A protein surface that mixes hydrophobic side chains with exposed backbone poses a double problem: a partner must cover the greasy groups without leaving polar ones buried and unpaired. Such a site, formed from strands, loops and a helix of carbon monoxide dehydrogenase subunit G from Sulfolobaceae, was the target of a helical minibinder of 94 residues. All structures and outcomes described here were computed, and none was measured.

The target sequence was: MKLQGKIKINDIKKAEIFISSYYNLLRCVPGIEDIEENRFVAKSRIGFLTIETDGEVKSFNKGDNWSETVIEILGAGVKATVRSLVRIQNHELIYDVDYEVDVQIPALKNFVEKHVSQLTKQILECTAQAVS

The starting binder, and the first running best, was: SSLDEAVAAFVLNVKSPDEIREALEIAKRYLRQGDLESAAEAFFLLFERILDLEDDDDDDDDDDDDEYEALFKDFEDLYQELMRLLDERERRRG

In silico complex, binder last:
């Protein structure tokens, strides 16, 4: 599953700072708690349920105007791997997010994909504010 | 597709608190039988159905929310038990 797009940048320096550390991305995760180095807990609410997941940044690579963050997310019966590639070009932050979701039970896949998609949209909104 | 088609049709069409309770008890029964696949399918179909019902209702009275609050608590308890059992099964599989 892939999500691609771009965000207008009003302050290129803020965008360079934002993409230079995965910590900035993690602070945009809804329900983020207790970030310890490359590990975190996220608690998000979908309707009347609170969903708790454990996360780990598996890799982070960067250049002057790009970065790539790979995050593994673990819940009961679910493993998701999220690869976020972002680039700064022509006053735009160009993003390419790739998800791999592995579920123990097929019934979880649609739920997880919907949840991850909603979280990604919220992260992108937070990112857009940070680079404006 | 672990779930019986007649059960799935029932769950997808619940509307009243009594029908929702009945569907929840079906998911609990699968869970007690150790049929995690059917329990999960029934649970998440019902969860999505309840969300659709909330979106379709115009400004429910808060007094009605008290009736649903007990139901939602039982629903969350079932969610936690299902997730715990799935986690245990994943660890046993290595």
């Amino acid at each position: 599953m892939k999500l691609q797009g771009k965000i207008k940048i009003n302050d290129i320096k803020k965008a360079e700072i934002f993409i230079s550390s995965y910590y900035n991305l993690l602070r945009c995760v809804p329900g983020i708690e207790d970030i310890e180095e490359n590990r975190f807990v996220a608690k998000s609410r979908i309707g009347f349920l609170t969903i708790e997941t454990d996360g780990e940044v598996k890799s982070f690579n960067k250049g002057d105007n790009w970065s790539e963050t790979v995050i593994e997310i673990l819940g009961a019966g679910v493993k998701a791997t999220v690869r976020s590639l972002v680039r700064i070009q022509n006053h735009e932050l160009i993003y390419d997010v790739d998800y791999e979701v592995d579920v123990q039970i097929p019934a979880l896949k649609n739920f997880v994909e919907k949840h991850v998609s909603q979280l990604t949209k919220q992260i992108l909104e937070c990112t857009a504010q940070a680079v404006s | 597709s672990s779930l019986d088609e007649a059960v799935a049709a029932f769950v997808l069409n619940v509307k009243s608190p009594d029908e929702i309770r009945e569907a929840l008890e079906i998911a609990k029964r699968y869970l007690r039988q150790g049929d995690l696949e059917s329990a999960a399918e029934a649970f998440f179909l019902l969860f999505e159905r309840i969300l659709d019902l909330e979106d379709d209702d115009d400004d429910d009275d808060d007094d009605d929310d008290d009736e649903y609050e007990a139901l939602f608590k039982d629903f969350e308890d079932l969610y936690q038990e299902l997730m715990r059992l799935l986690d245990e099964r994943e660890r046993r599989r290595g």

The first candidate carried tryptophan in place of Ala40, which lay in the binder's third helix against target Ile105. Predicted affinity decreased relative to the running best. The indole also reached target Leu108, but several contacts made by the binder's fourth helix were lost, suggesting that its bulk disturbed the fit.

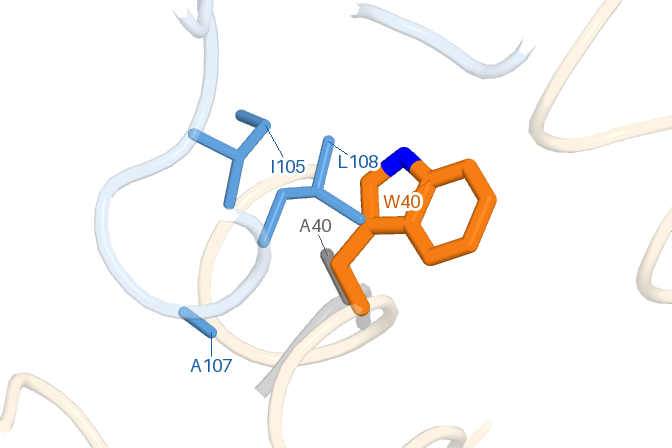
Tryptophan (orange) in place of Ala40 (gray), with target Ile105, Ala107 and Leu108 (blue). Throughout, dashed lines are the polar contacts of just the one model drawn; the description keeps to bonds found in a majority of the models.

Next came methionine in place of Ala40 and, in the fourth helix, tyrosine in place of Leu86 and leucine in place of Arg89. Both Leu86 and Arg89 had hydrogen-bonded to target Gln104. This variant was predicted to bind neither more strongly nor more weakly. Met40 and Tyr86 both met target Ile105 and Leu108, perhaps offsetting the lost bonds.

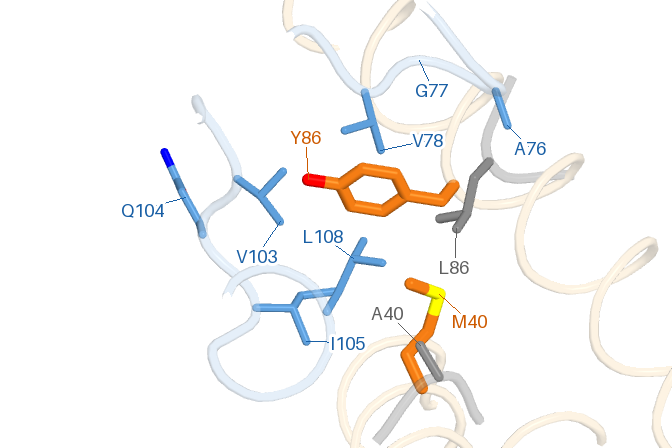
Tyrosine in place of Leu86 and methionine in place of Ala40, with target Val78, Ile105 and Leu108.

The third candidate combined tyrosine in place of Phe47, leucine in place of Met83 and phenylalanine in place of Asp87. Phe47, in the third helix, had nestled among target Ile46, Phe48, Leu49 and Phe111; the others, in the fourth, had touched target Ala76. These substitutions made the modelled binder far less sticky. No reliable pose emerged, so contacts could not explain why.

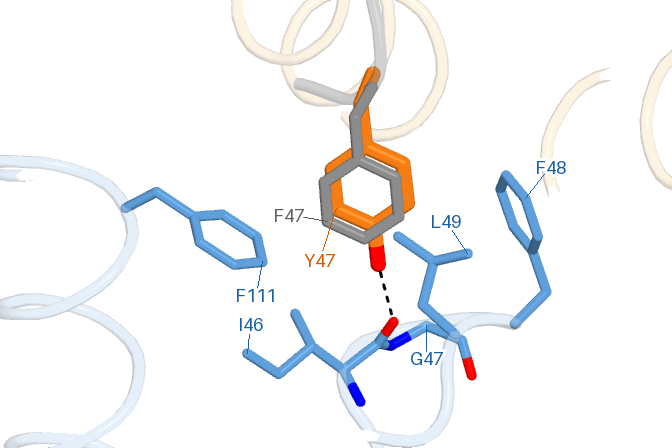
Tyrosine in place of Phe47, with target Ile46, Phe48, Leu49 and Phe111.

Methionine in place of Phe47 was then joined by leucine in place of Glu41 and valine in place of Glu90. Glu41 had only grazed target Ala107, and Glu90 target Gly77 and Gln104. The combination counted as a heavy loss for predicted binding. Again the pose was uncertain, although replacement of Phe47 was a shared suspect.

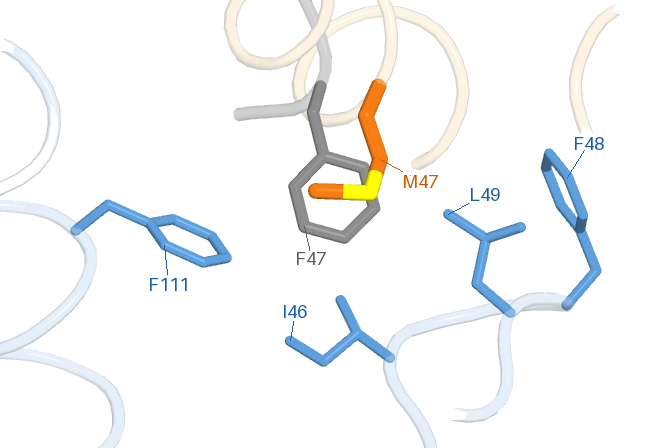
Methionine in place of Phe47, with target Ile46, Phe48, Leu49 and Phe111.

The fifth candidate had tryptophan in place of Phe44, tyrosine in place of Phe47 and asparagine in place of Glu76. Phe44, in the third helix, had covered target Leu108 and Phe111, and Glu76, in the fourth, target Leu49. The predicted grip was looser than before. Tyr47 and Asn76 both hydrogen-bonded to target backbone, but such bonds may not have repaid the cost of stripping water from polar groups.

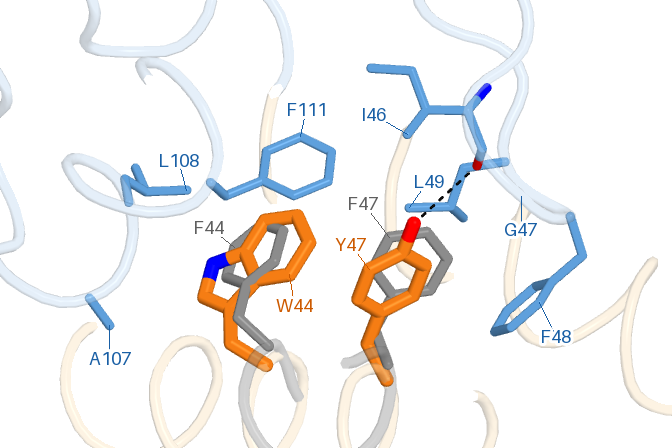
Tyrosine in place of Phe47 and tryptophan in place of Phe44, with target Ile46, Leu49 and Phe111.

Arginine in place of Glu90 reversed a charge at the rim, beside target Gly77 and Gln104. Computed affinity was essentially maintained. Arg90 settled against target Gln104 as binder Arg89 ceased to lean on it, apparently an even exchange.

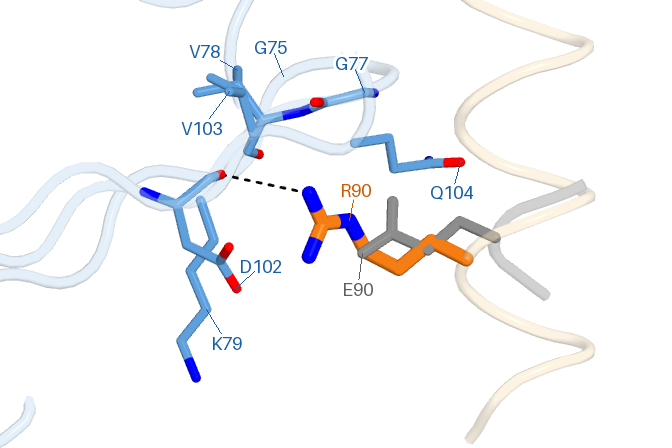
Arginine in place of Glu90, with target Gly77, Lys79 and Gln104.

The seventh candidate paired glutamate in place of Phe47 with isoleucine in place of Tyr79, a fourth-helix residue lying across target Leu49 and Ile51. It was the weaker binder in the prediction. Glu47 retained only target Phe48, Ile79 only target Leu49, and the salt bridge from binder Glu48 to target Lys114 disappeared. A carboxylate probably suited this hydrophobic patch poorly, though neither substitution was isolated.

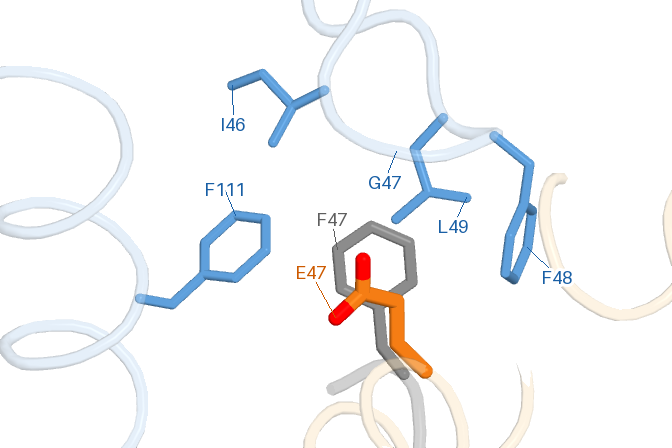
Glutamate in place of Phe47, with target Ile46, Phe48, Leu49 and Phe111.

Methionine in place of Glu76, beside target Leu49, was tried with tryptophan in place of Leu86, beside target Gln104 and Ile105. The pair left the modelled binder less sticky. Both new residues kept those neighbours, but the hydrogen bonds to target Gln104 vanished, possibly because the indole crowded that loop.

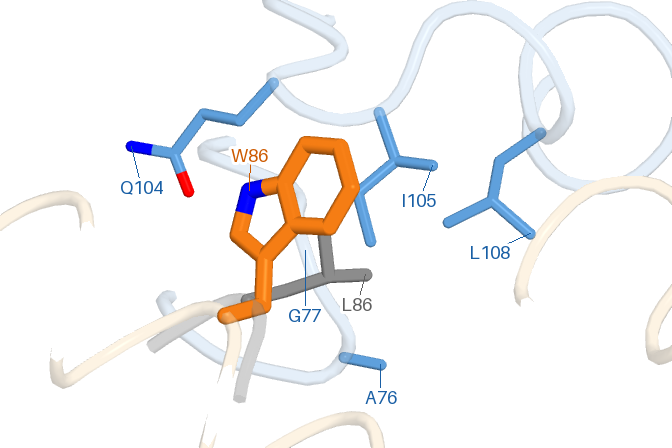
Tryptophan in place of Leu86, with target Gln104 and Ile105.

The ninth candidate introduced tyrosine in place of Ala40, valine in place of Glu41 and glutamate in place of Asp87, originally near target Ile105, Ala107 and Ala76 respectively. This amounted to a loss for predicted binding. Tyr40 and Val41 reached target Leu108, while Glu87 found no lasting partner and binder Tyr79 left target Ile51. As with tryptophan, a ring at binder position 40 may have displaced the neighbouring helix.

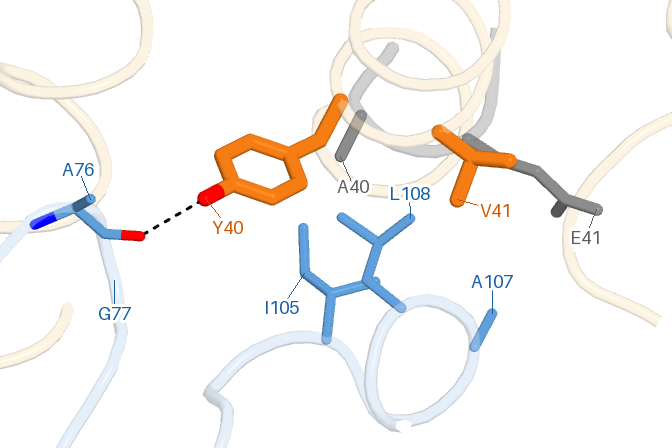
Tyrosine in place of Ala40 and valine in place of Glu41, with target Ile105, Ala107 and Leu108.

Phenylalanine in place of Glu48, the partner of target Lys114, came with tryptophan in place of Met83, beside target Ala76, and serine in place of Glu90 at the rim. The computed grip loosened. The new phenylalanine met target Phe111 and the tryptophan target Gly75 and Ala76, seemingly too little to replace the salt bridge and the lost hydrogen bonds to target Gln104.

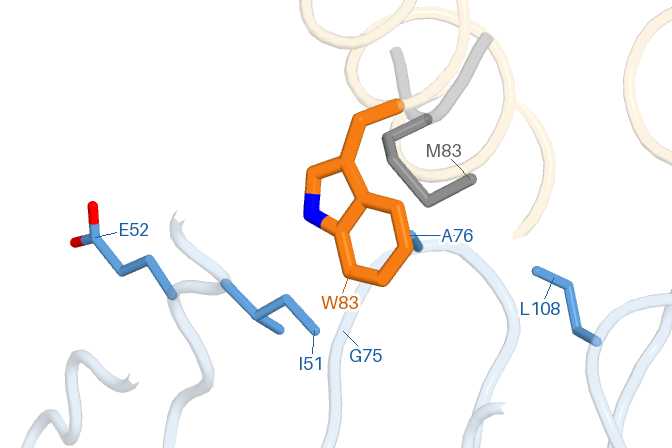
Tryptophan in place of Met83, with target Gly75 and Ala76.

The eleventh candidate bore methionine in place of Ala40, lysine in place of Phe72 and glutamine in place of Glu76, which had touched target Ile105, Phe48 and Leu49 respectively. Predicted affinity held about level. All those contacts survived, Met40 added target Leu108, and Gln76 hydrogen-bonded to the backbone of target Thr50. Lysine's methylene chain could plausibly stand in for the ring.

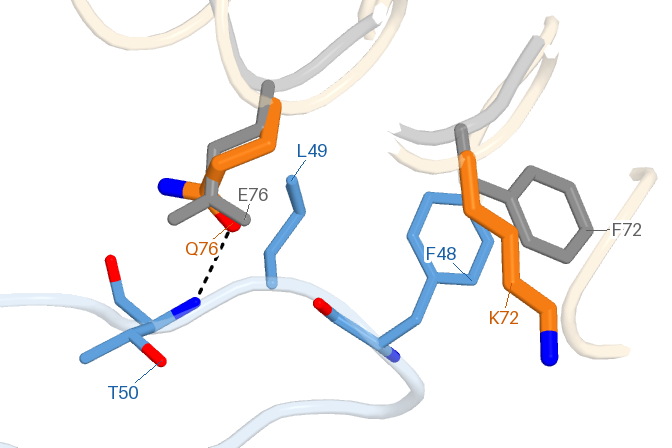
Glutamine in place of Glu76 and lysine in place of Phe72, with target Phe48, Leu49 and Thr50.

Leucine in place of Phe44, aspartate in place of Glu48 and isoleucine in place of Leu86 altered residues that had met target Phe111, Lys114 and Ile105 respectively. The variant was computed to be neither the stronger nor the weaker binder. The shorter Asp48 scarcely reached target Lys114, but Leu44 added target Ala107 and Ile86 target Gly77, which may have compensated.

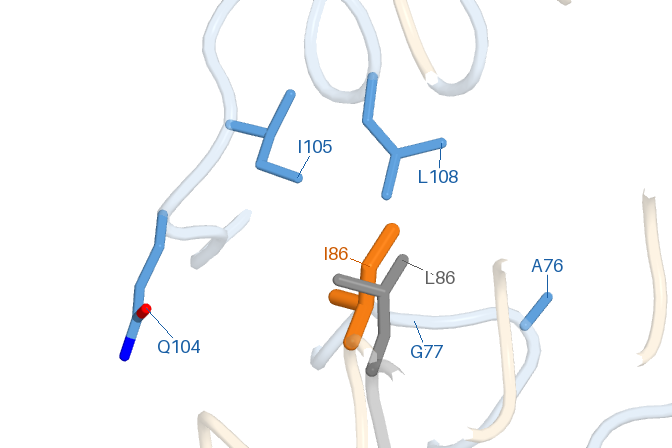
Isoleucine in place of Leu86, with target Gly77, Gln104 and Ile105.

The thirteenth candidate isolated leucine in place of Phe44, over target Leu108 and Phe111. It made the modelled binder no more or less sticky. Leucine kept both contacts and added target Ala107, suggesting that an aromatic ring was dispensable here. The starting design remained the running best.

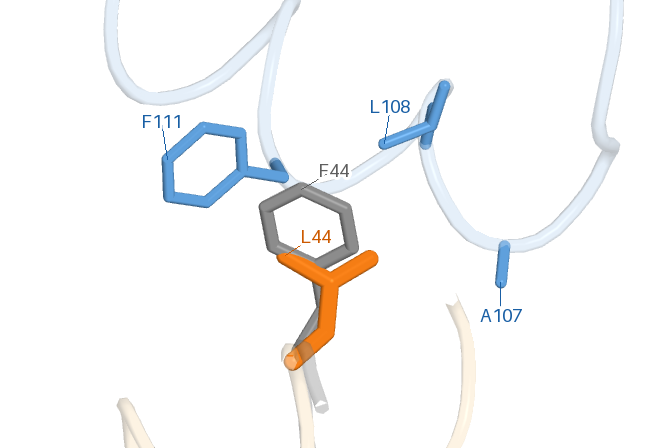
Leucine in place of Phe44, with target Ala107, Leu108 and Phe111.

Glutamine in place of Glu76, which had rested on target Leu49, was next paired with isoleucine in place of Leu86, which had engaged target Gln104 and Ile105. The pair was a win for predicted binding and became the running best. Gln76 bonded to the backbone of target Thr50, while Ile86 kept target Ile105 but not Gln104. An amide can donate a hydrogen bond where a carboxylate cannot, which may have helped, yet each substitution had appeared in a neutral combination and neither could be credited alone.

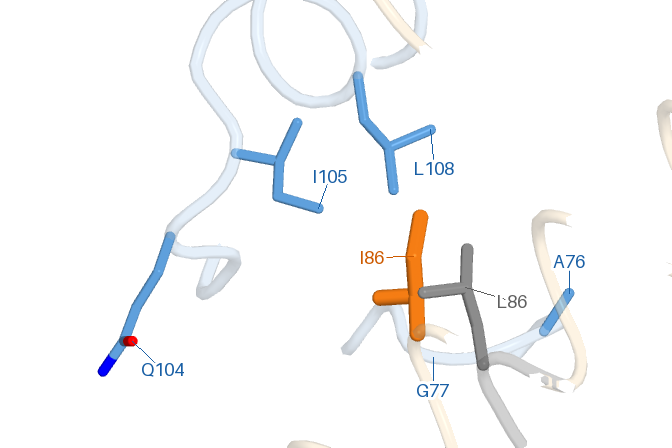
Isoleucine in place of Leu86, with target Gln104, Ile105 and Leu108.

To this design the fifteenth candidate added valine in place of Leu31, lysine in place of Phe72 and arginine in place of Glu90. Leu31, in the second helix, had no persistent target contact; Phe72 had touched target Phe48, and Glu90 by now target Gln104. The predicted grip tightened, and all three were carried forward. Val31 stayed off the interface, Lys72 retained target Phe48, and Arg90 lay against target Lys79. These contacts offered no clear explanation, particularly as Arg90 alone had earlier been neutral.

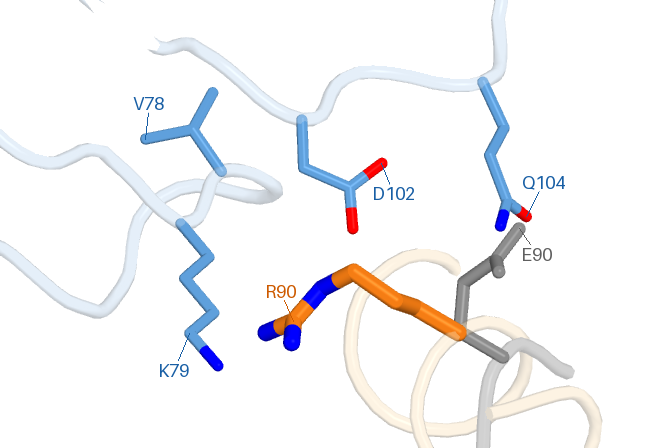
Arginine in place of Glu90, with target Lys79, Asp102 and Gln104.

Methionine in place of Phe75 changed a fourth-helix residue lying against target Phe48 and Leu49. Predicted affinity increased, and this became the running best. Met75 touched only target Phe48, but binder Tyr79 gained target Phe111 and binder Asp87 bonded to the backbone of target Ala76. Although a few other contacts lapsed, the flexible side chain may have let the helix seat more favourably.

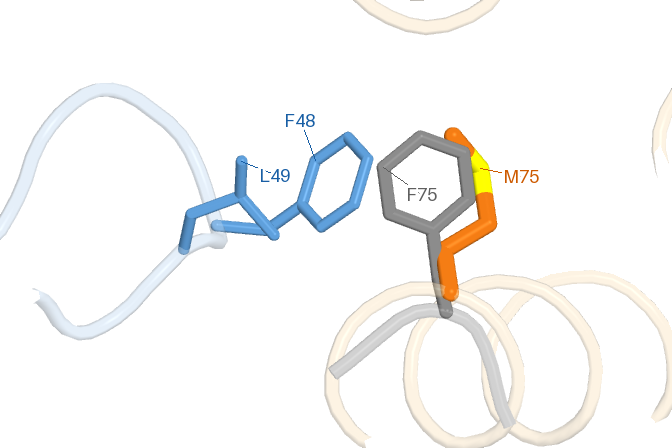
Methionine in place of Phe75, with target Phe48 and Leu49.

The seventeenth candidate had alanine in place of Phe43, tyrosine in place of Phe47 and glutamine in place of Lys72, all of which had touched target Phe48, Leu49 or both. It was predicted to be much the weaker binder. Ala43 and Gln72 lost steady contact, although Tyr47 kept its neighbours and bonded to the backbone of target Ile46. Thinner coverage of the hydrophobic patch was a likely cause.

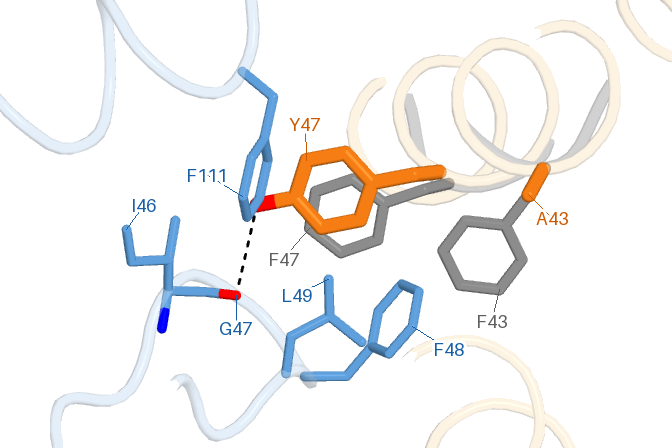
Tyrosine in place of Phe47 and alanine in place of Phe43, with target Ile46, Phe48 and Leu49.

The best design overall was the sixteenth candidate, carrying Val31, Lys72, Met75, Gln76, Ile86 and Arg90. Its interface was modelled with confidence, and it was predicted to bind far better than the starting design.

Its sequence was: SSLDEAVAAFVLNVKSPDEIREALEIAKRYVRQGDLESAAEAFFLLFERILDLEDDDDDDDDDDDDEYEALKKDMQDLYQELMRLIDERRRRRG

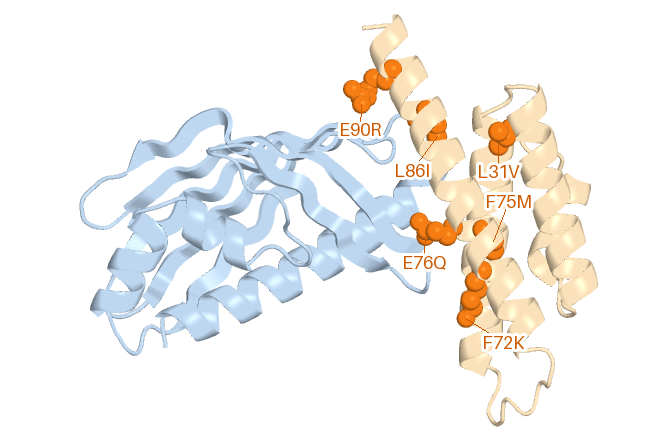
The final complex, with the target pale blue, the binder pale orange and the substituted side chains as orange spheres.

The predictions favoured, above all, hydrophobic cover for target Ile46, Phe48, Leu49 and Phe111. Binder Phe47 supplied its centre, supported by Phe43, Ile50, Tyr79 and a flexible methionine at position 75. Binder position 44 accepted leucine or phenylalanine, and position 72 lysine or phenylalanine. Further along, binder Met83 and Ile86 offered moderately sized nonpolar groups to target Ala76 and Ile105. The favoured design also bonded to target backbone through Gln76 and Asp87, and paired Glu48 with target Lys114, though one neutral variant lacked that bridge. The predictions disfavoured every candidate that replaced binder Phe47, put an aromatic ring at position 40 or put tryptophan at 44, 83 or 86, although most of that evidence came from combined substitutions.